User: A lysine sits just beyond an exposed strand on my target, a bacterial DUF366 family protein. How does this 85-residue minibinder engage that site?

Target: MQSLFIDKKITYDGHQLKSLHAYLTYGVLGNSVISWVGPCNITFEHMVDGEDLIAGAKIEGAEMLHFIIEIFDRDLFSGVALQRLFTSIIRDYLQNAAQATLGKDVLERDGDDIFWDTRKLNISIAAKSPVSTMIHCAVNCTNRGTPVATCSLEDLKLQASKVATDVMVLLQREFESISKATQKVRPLF

Starting binder: SDDEEEEEEVEEPLSYDEFVELMSRLSEKYRRESPGKLLRIDQKIGDEKATRITTSNDFPRQFEARNPYLRKREGLFSVKIRVLD

Here is the predicted structure of the unmutated complex.
Amino acid sequence: MQSLFIDKKITYDGHQLKSLHAYLTYGVLGNSVISWVGPCNITFEHMVDGEDLIAGAKIEGAEMLHFIIEIFDRDLFSGVALQRLFTSIIRDYLQNAAQATLGKDVLERDGDDIFWDTRKLNISIAAKSPVSTMIHCAVNCTNRGTPVATCSLEDLKLQASKVATDVMVLLQREFESISKATQKVRPLF
Amino acid sequence: SDDEEEEEEVEEPLSYDEFVELMSRLSEKYRRESPGKLLRIDQKIGDEKATRITTSNDFPRQFEARNPYLRKREGLFSVKIRVLD
């Protein structure tokens, strides 16, 4: 798995969650995670989550840390499992990195969501593309423009670019470890 | 891993052809000296900056002359490379 942090403000509107986006846009071939900072504005046309479509919801934020993961030859269940593993990696990283600000507070993971108290830190979705399984995860950099009670990297006093590169390295190591674990087992008899 | 790891800097802006030749030489170096290690590559292409993290084994594929991302880019190329532990 390769990673790329793009040092450019880019609006995520959902069109980026498509087959080969990292390869065709940034030349990142194979299993990948890419990240950048920018606004989030997912309209109905690009909404993937069935509950959000039923509710007529839209997803907005003035500034978020975006991640797009693309993996090949994996089913949607594996994508959802990886999504929750990545959420756990982010939670564990932020708990340690923001220890001075959090004090005795614990960041709680519930599935693919992270909360500080009742304030939501992130959004994500896992979906199939025609050739891959893809994940979008976005962590609030600021609470501005969010439609619900949120917390953010600003509240945690953390820099988005450092968070991005550190958690992407952790994800890359986890992905390699998972891959090796599948290669060192014999069948049960 | 941290910023105290061995660091190689190539700060001089390069043309595309010079960049491809340099990446070919550095690819051989890192595969030999740091096999399977993660490399942090801070790249600048024209005015656009990015940080790439890849293994020393996968390094050549990302900077091959046939890479459609690099072939489409205009401007000068520079990189800073660090080996991650």

Advisor: Every structure and binding effect here is computed, not measured. Binder E48 forms a salt bridge with that lysine, target K8. Along the binder's second strand, K49, T51 and I53 pair backbones with target D7, F5 and S3, while its second helix meets target Y23 and T25 to G27. Each variant is compared with the baseline, the best design so far.

User: Is E48D/V79I beneficial, detrimental or neutral?

Advisor: Strongly detrimental in the prediction, with no reliable binding arrangement. Aspartate keeps the charge but may be too short for target K8. Binder V79, in the third strand, has no lasting contact, though its swap could also matter.

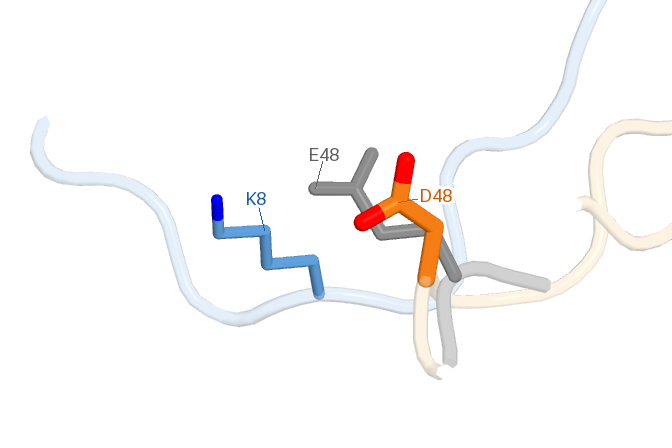
E48D overlaid on the baseline pose near target K8, with old side chains gray, new ones orange and target residues blue. Each close-up shows one of several predicted models, with close polar atoms joined by dashes; a bond that most other predictions lack is treated as absent in the text.

User: Would you expect L38R/R52P/N67Q to loosen the hold?

Advisor: Yes, drastically: the model cannot place this variant with confidence. Binder R52 rests against target L4, and proline could distort the pairing strand. Binder L38 and N67 only graze the target, but their swaps cannot be excluded.

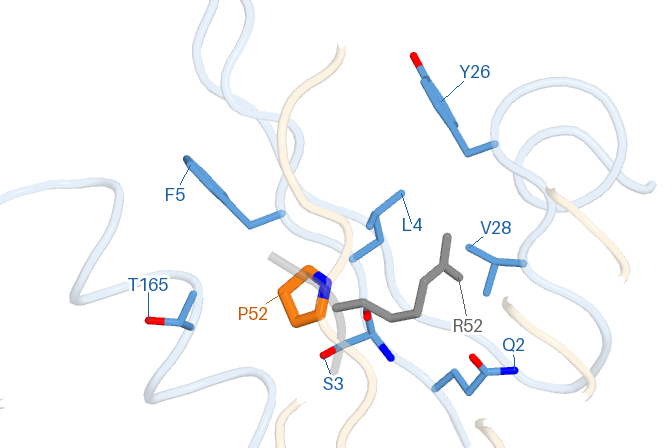
R52P overlaid on the baseline pose, with target S3, L4 and F5.

User: What's the binding outcome of S1T/E48R/T54Y?

Advisor: A large predicted reduction, without a trustworthy pose. Arginine would put a positive charge beside target K8, a plausible cause. Binder S1 makes no stable contact, and T54 only brushes target Q2.

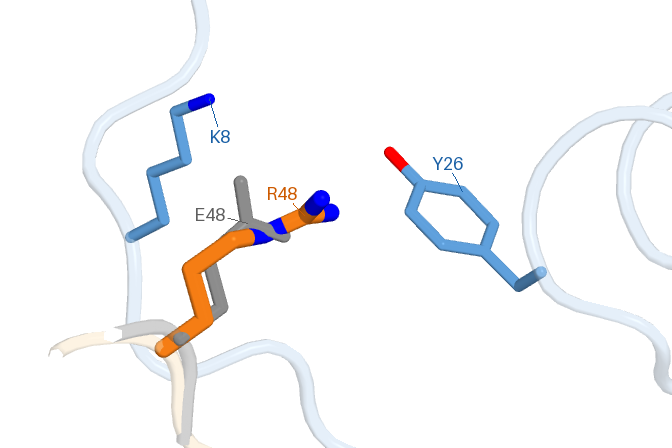
E48R overlaid on the baseline pose, with target K8 and Y26.

User: How's binding affected by R52L/F63T?

Advisor: Positively, the model predicts, so this becomes the baseline. Leucine keeps arginine's contact with target L4 and may suit that nonpolar neighbor better. Binder T63 now skims target G27, while A50 eases off L4 and Y69 off T25 and G27. Neither swap can take sole credit.

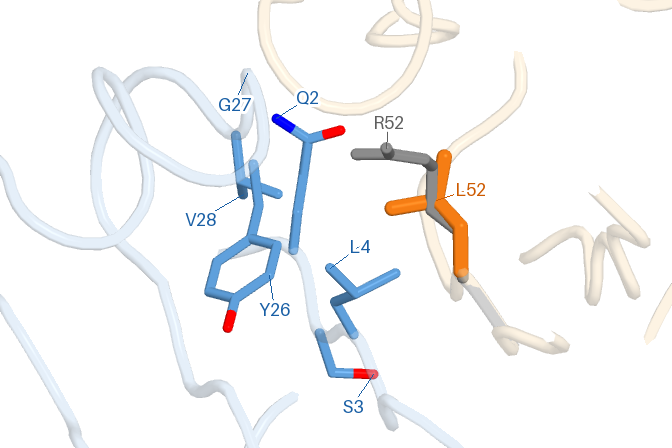
R52L with target L4, Y26 and V28.

User: Which label fits K49N/L52K?

Advisor: Severely detrimental, as computed, and the placement becomes uncertain. Binder K49 lies along target D7, and asparagine shortens it and removes a complementary charge. Lysine at 52 gives up leucine's nonpolar surface against target L4, although arginine holds a pose there, so charge alone is an unlikely explanation.

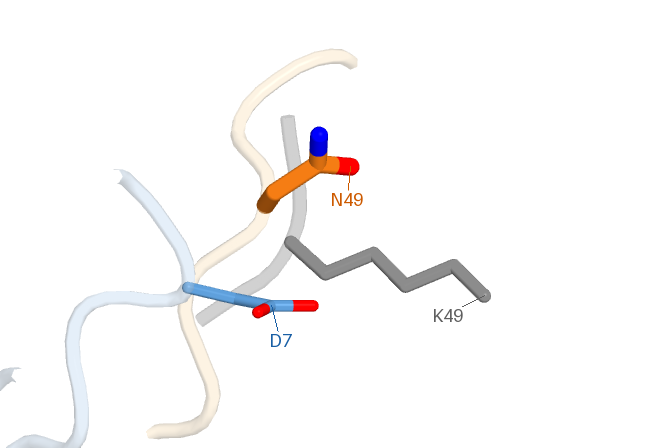
K49N beside target D7.

User: Should K49R/I53D loosen the grip?

Advisor: Yes, it is predicted to loosen. Both positions keep their backbone hydrogen bonds, but R49 no longer nestles against target D7, and D53 loses isoleucine's packing with V169 and Q172. Binder T51 also leaves T165, despite gains at L38, A50 and Y69. A carboxylate probably suits the surface around V169 poorly.

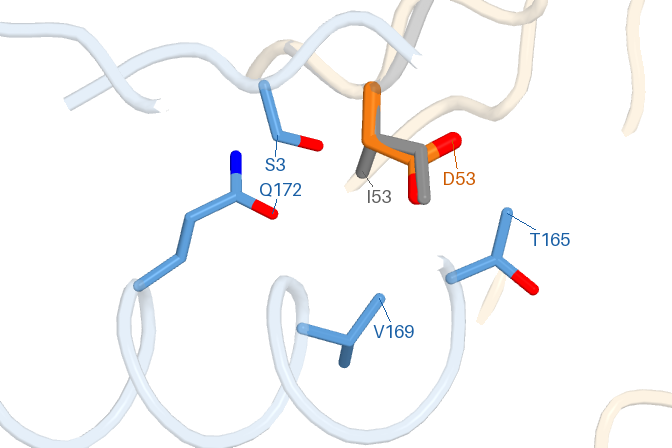
I53D with target S3, T165, V169 and Q172.

User: What comes of E21A/R82E?

Advisor: A predicted improvement, and both swaps carry forward. These binder positions, in the first helix and third strand, have no persistent target contact before or after. Binder I53 gains contact with target T165, but the contacts don't explain how the swaps help.

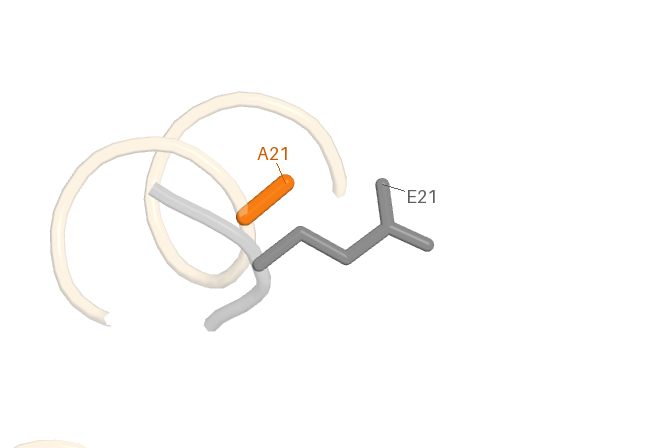
E21A, with no target residue close enough to draw.

User: How does E48G/I53A/L84F affect binding?

Advisor: Very negatively in the model, which finds no dependable pose. Glycine removes the salt bridge to target K8, and alanine removes most of the side chain covering T165, V169 and Q172. Either could be responsible, as could added bulk at binder 84, on the fringe of target V169 and R173.

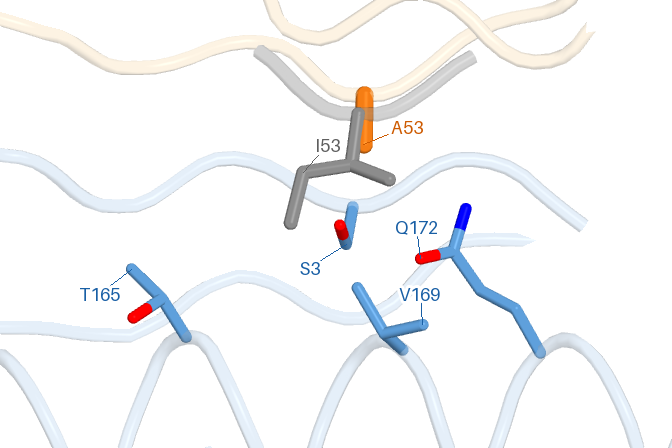
I53A with target T165, V169 and Q172.

User: How would you label A50L/T54I/N67P?

Advisor: Detrimental, by prediction. Binder L50 reaches target L4 and I6 more fully than alanine, but I54 touches Q2 without threonine's hydrogen bond, and I53 loses T165. P67 stays marginal to target Y26 and G27 and may strain its helix. Extra nonpolar contact seems not to compensate.

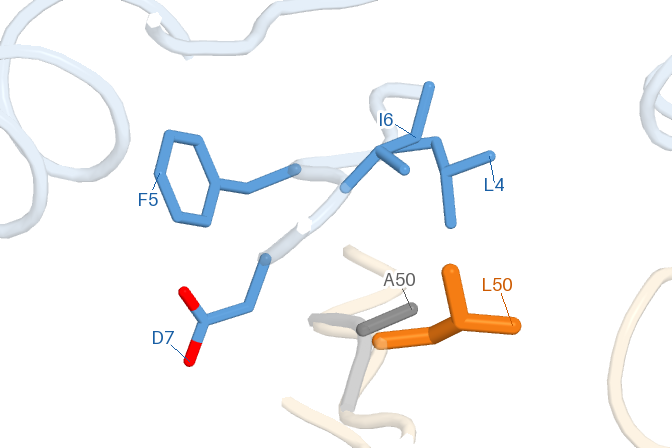
A50L with target L4, F5, I6 and D7.

User: Do you expect Q62S/N67R/R71K to loosen the hold?

Advisor: No, the modelled hold tightens, making this the baseline. All three swaps lie in the binder's second helix. S62 keeps the hydrogen bond to target Q2 with less packing, while R67 and K71 make no lasting contact.

Binder A65 now meets target L29, R66 hydrogen-bonds to the Y26 backbone, and L38 reaches V169, although I53 loses T165 and P68 loses G27. The helix may be seating more favorably.

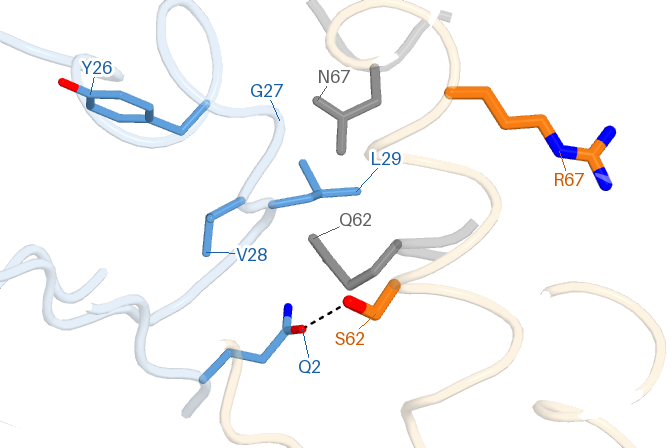
Q62S and N67R with target Q2, Y26, G27 and L29.

User: What's the outcome for L38F/I53E?

Advisor: A steep computed reduction, with no convincing pose. Binder L38, in the first strand, and I53 both lean on target V169. Phenylalanine may crowd that spot, while glutamate brings charge to a nonpolar contact.

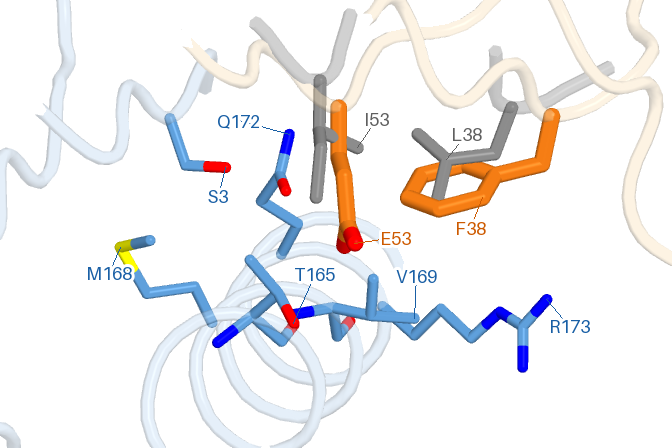
I53E and L38F overlaid on the baseline pose, with target V169, Q172 and R173.

User: How does binding respond to E48D/A65N/Y69G?

Advisor: Very negatively, according to the prediction. Binder D48 loses the salt bridge to target K8, consistent with insufficient reach. N65 leaves target L29, and G69 has no ring to lay against T25 and Y26. The hydrogen bonds from binder S62 and R66 also vanish, so the losses span strand and helix.

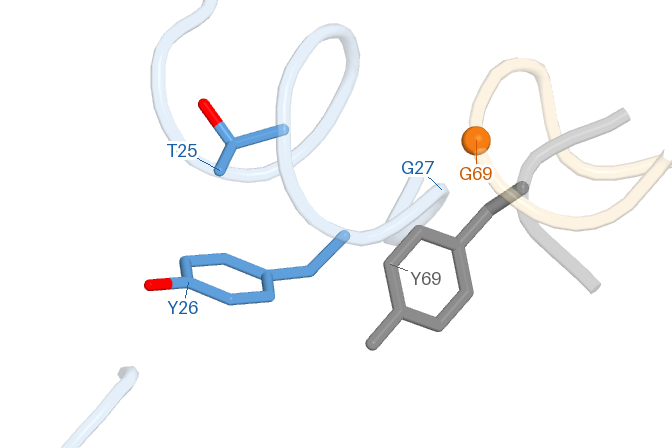
Y69G with target T25, Y26 and G27.

User: Beneficial, detrimental or neutral for E48Q/I53N/R66H?

Advisor: Heavily detrimental, as modelled. Uncharged Q48 cannot form a salt bridge with target K8. N53 keeps its backbone bonds and V169 contact and adds a hydrogen bond to S3, but stops packing against Q172. H66 loses target Y26 and G27, while binder A65 leaves L29 and Y69 leaves T25.

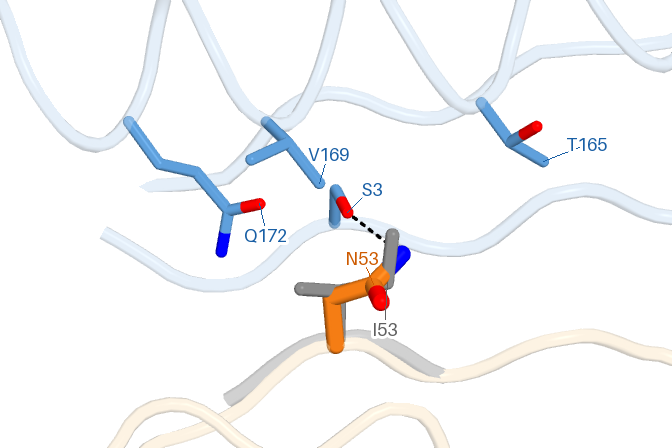
I53N with target S3, V169 and Q172.

User: Would A65P/L84V loosen the hold?

Advisor: Yes, the predicted hold loosens greatly. Binder P65 still touches target L29, V84 settles against V169, and R40 gains a hydrogen bond to T165, while T54 loses its bond to Q2. The contacts hardly explain so large a drop, but proline may disrupt the helix.

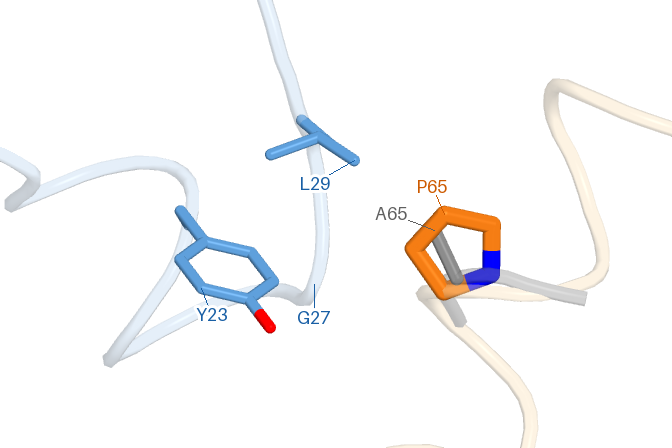
A65P with target Y23, G27 and L29.

User: What results from I53V/D85Y?

Advisor: No meaningful shift is predicted, so the baseline stays. Valine, also branched and nonpolar, preserves isoleucine's backbone bonds and its packing with target V169 and Q172. The binder's terminal Y85 makes a backbone hydrogen bond to target R173, and L84 replaces L38 against V169.

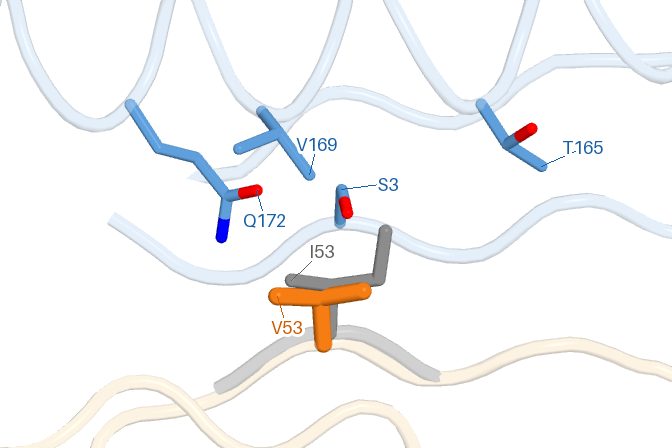
I53V with target S3, V169 and Q172.

User: How's binding affected by E48Y/S62P?

Advisor: Very negatively, in the computation. Binder Y48 lies against target I6 and K8 without a salt bridge. Binder D47 forms one instead, but R73 brings a like charge near K8. P62 loses the hydrogen bond to target Q2 and may disturb its helix. Binder A50 gains L4, while K49 loses packing with D7 and A65 with L29.

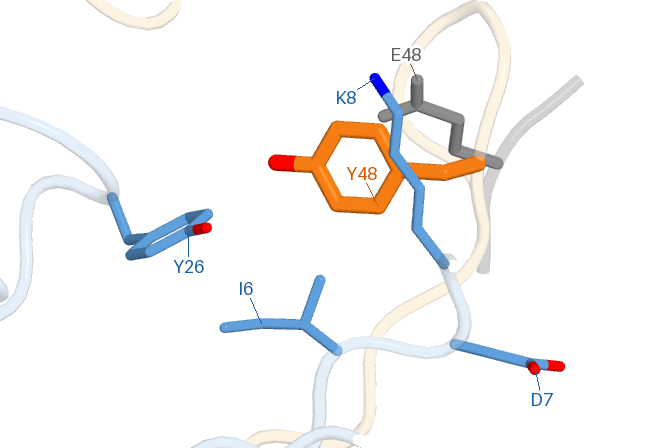
E48Y with target I6, D7 and K8.

User: Which design comes out best overall?

Advisor: The one carrying E21A/R52L/Q62S/F63T/N67R/R71K/R82E. It has a confidently modelled interface and is predicted to bind far better than the start.

Final binder: SDDEEEEEEVEEPLSYDEFVALMSRLSEKYRRESPGKLLRIDQKIGDEKATLITTSNDFPRSTEARRPYLKKREGLFSVKIEVLD

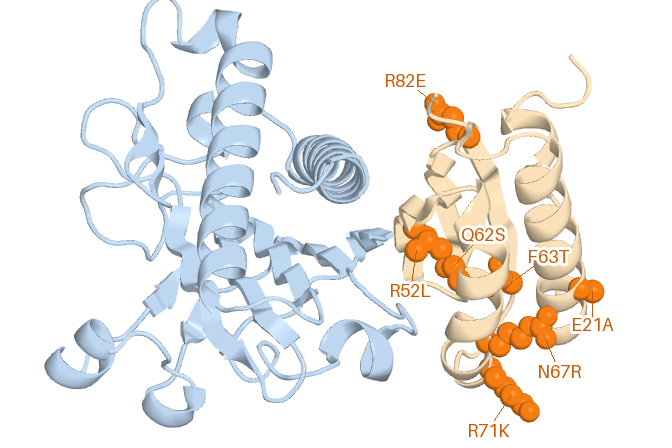
The final complex, with the target pale blue, the binder pale orange and changed side chains as orange spheres.

User: What does this target want from a binder?

Advisor: The predictions favor an intact strand pairing binder 49, 51 and 53 with target D7, F5 and S3. Along it, they favor glutamate at 48 for K8, lysine at 49 beside D7, leucine at 52 against L4, and isoleucine or valine at 53 against V169 and Q172, with L38 alongside.

Hydrogen-bonding side chains at binder 54 and 62 serve target Q2. In the helix, the favored set is a small alanine at 65 for L29, arginine at 66 for the Y26 backbone, and tyrosine at 69 for T25 and Y26.

Because every swap comes with others, these preferences are inferences. The predictions argue against shortening, neutralizing or reversing the acid at 48, placing polar or tiny side chains at 53, and adding prolines to the pairing strand or contacting helix.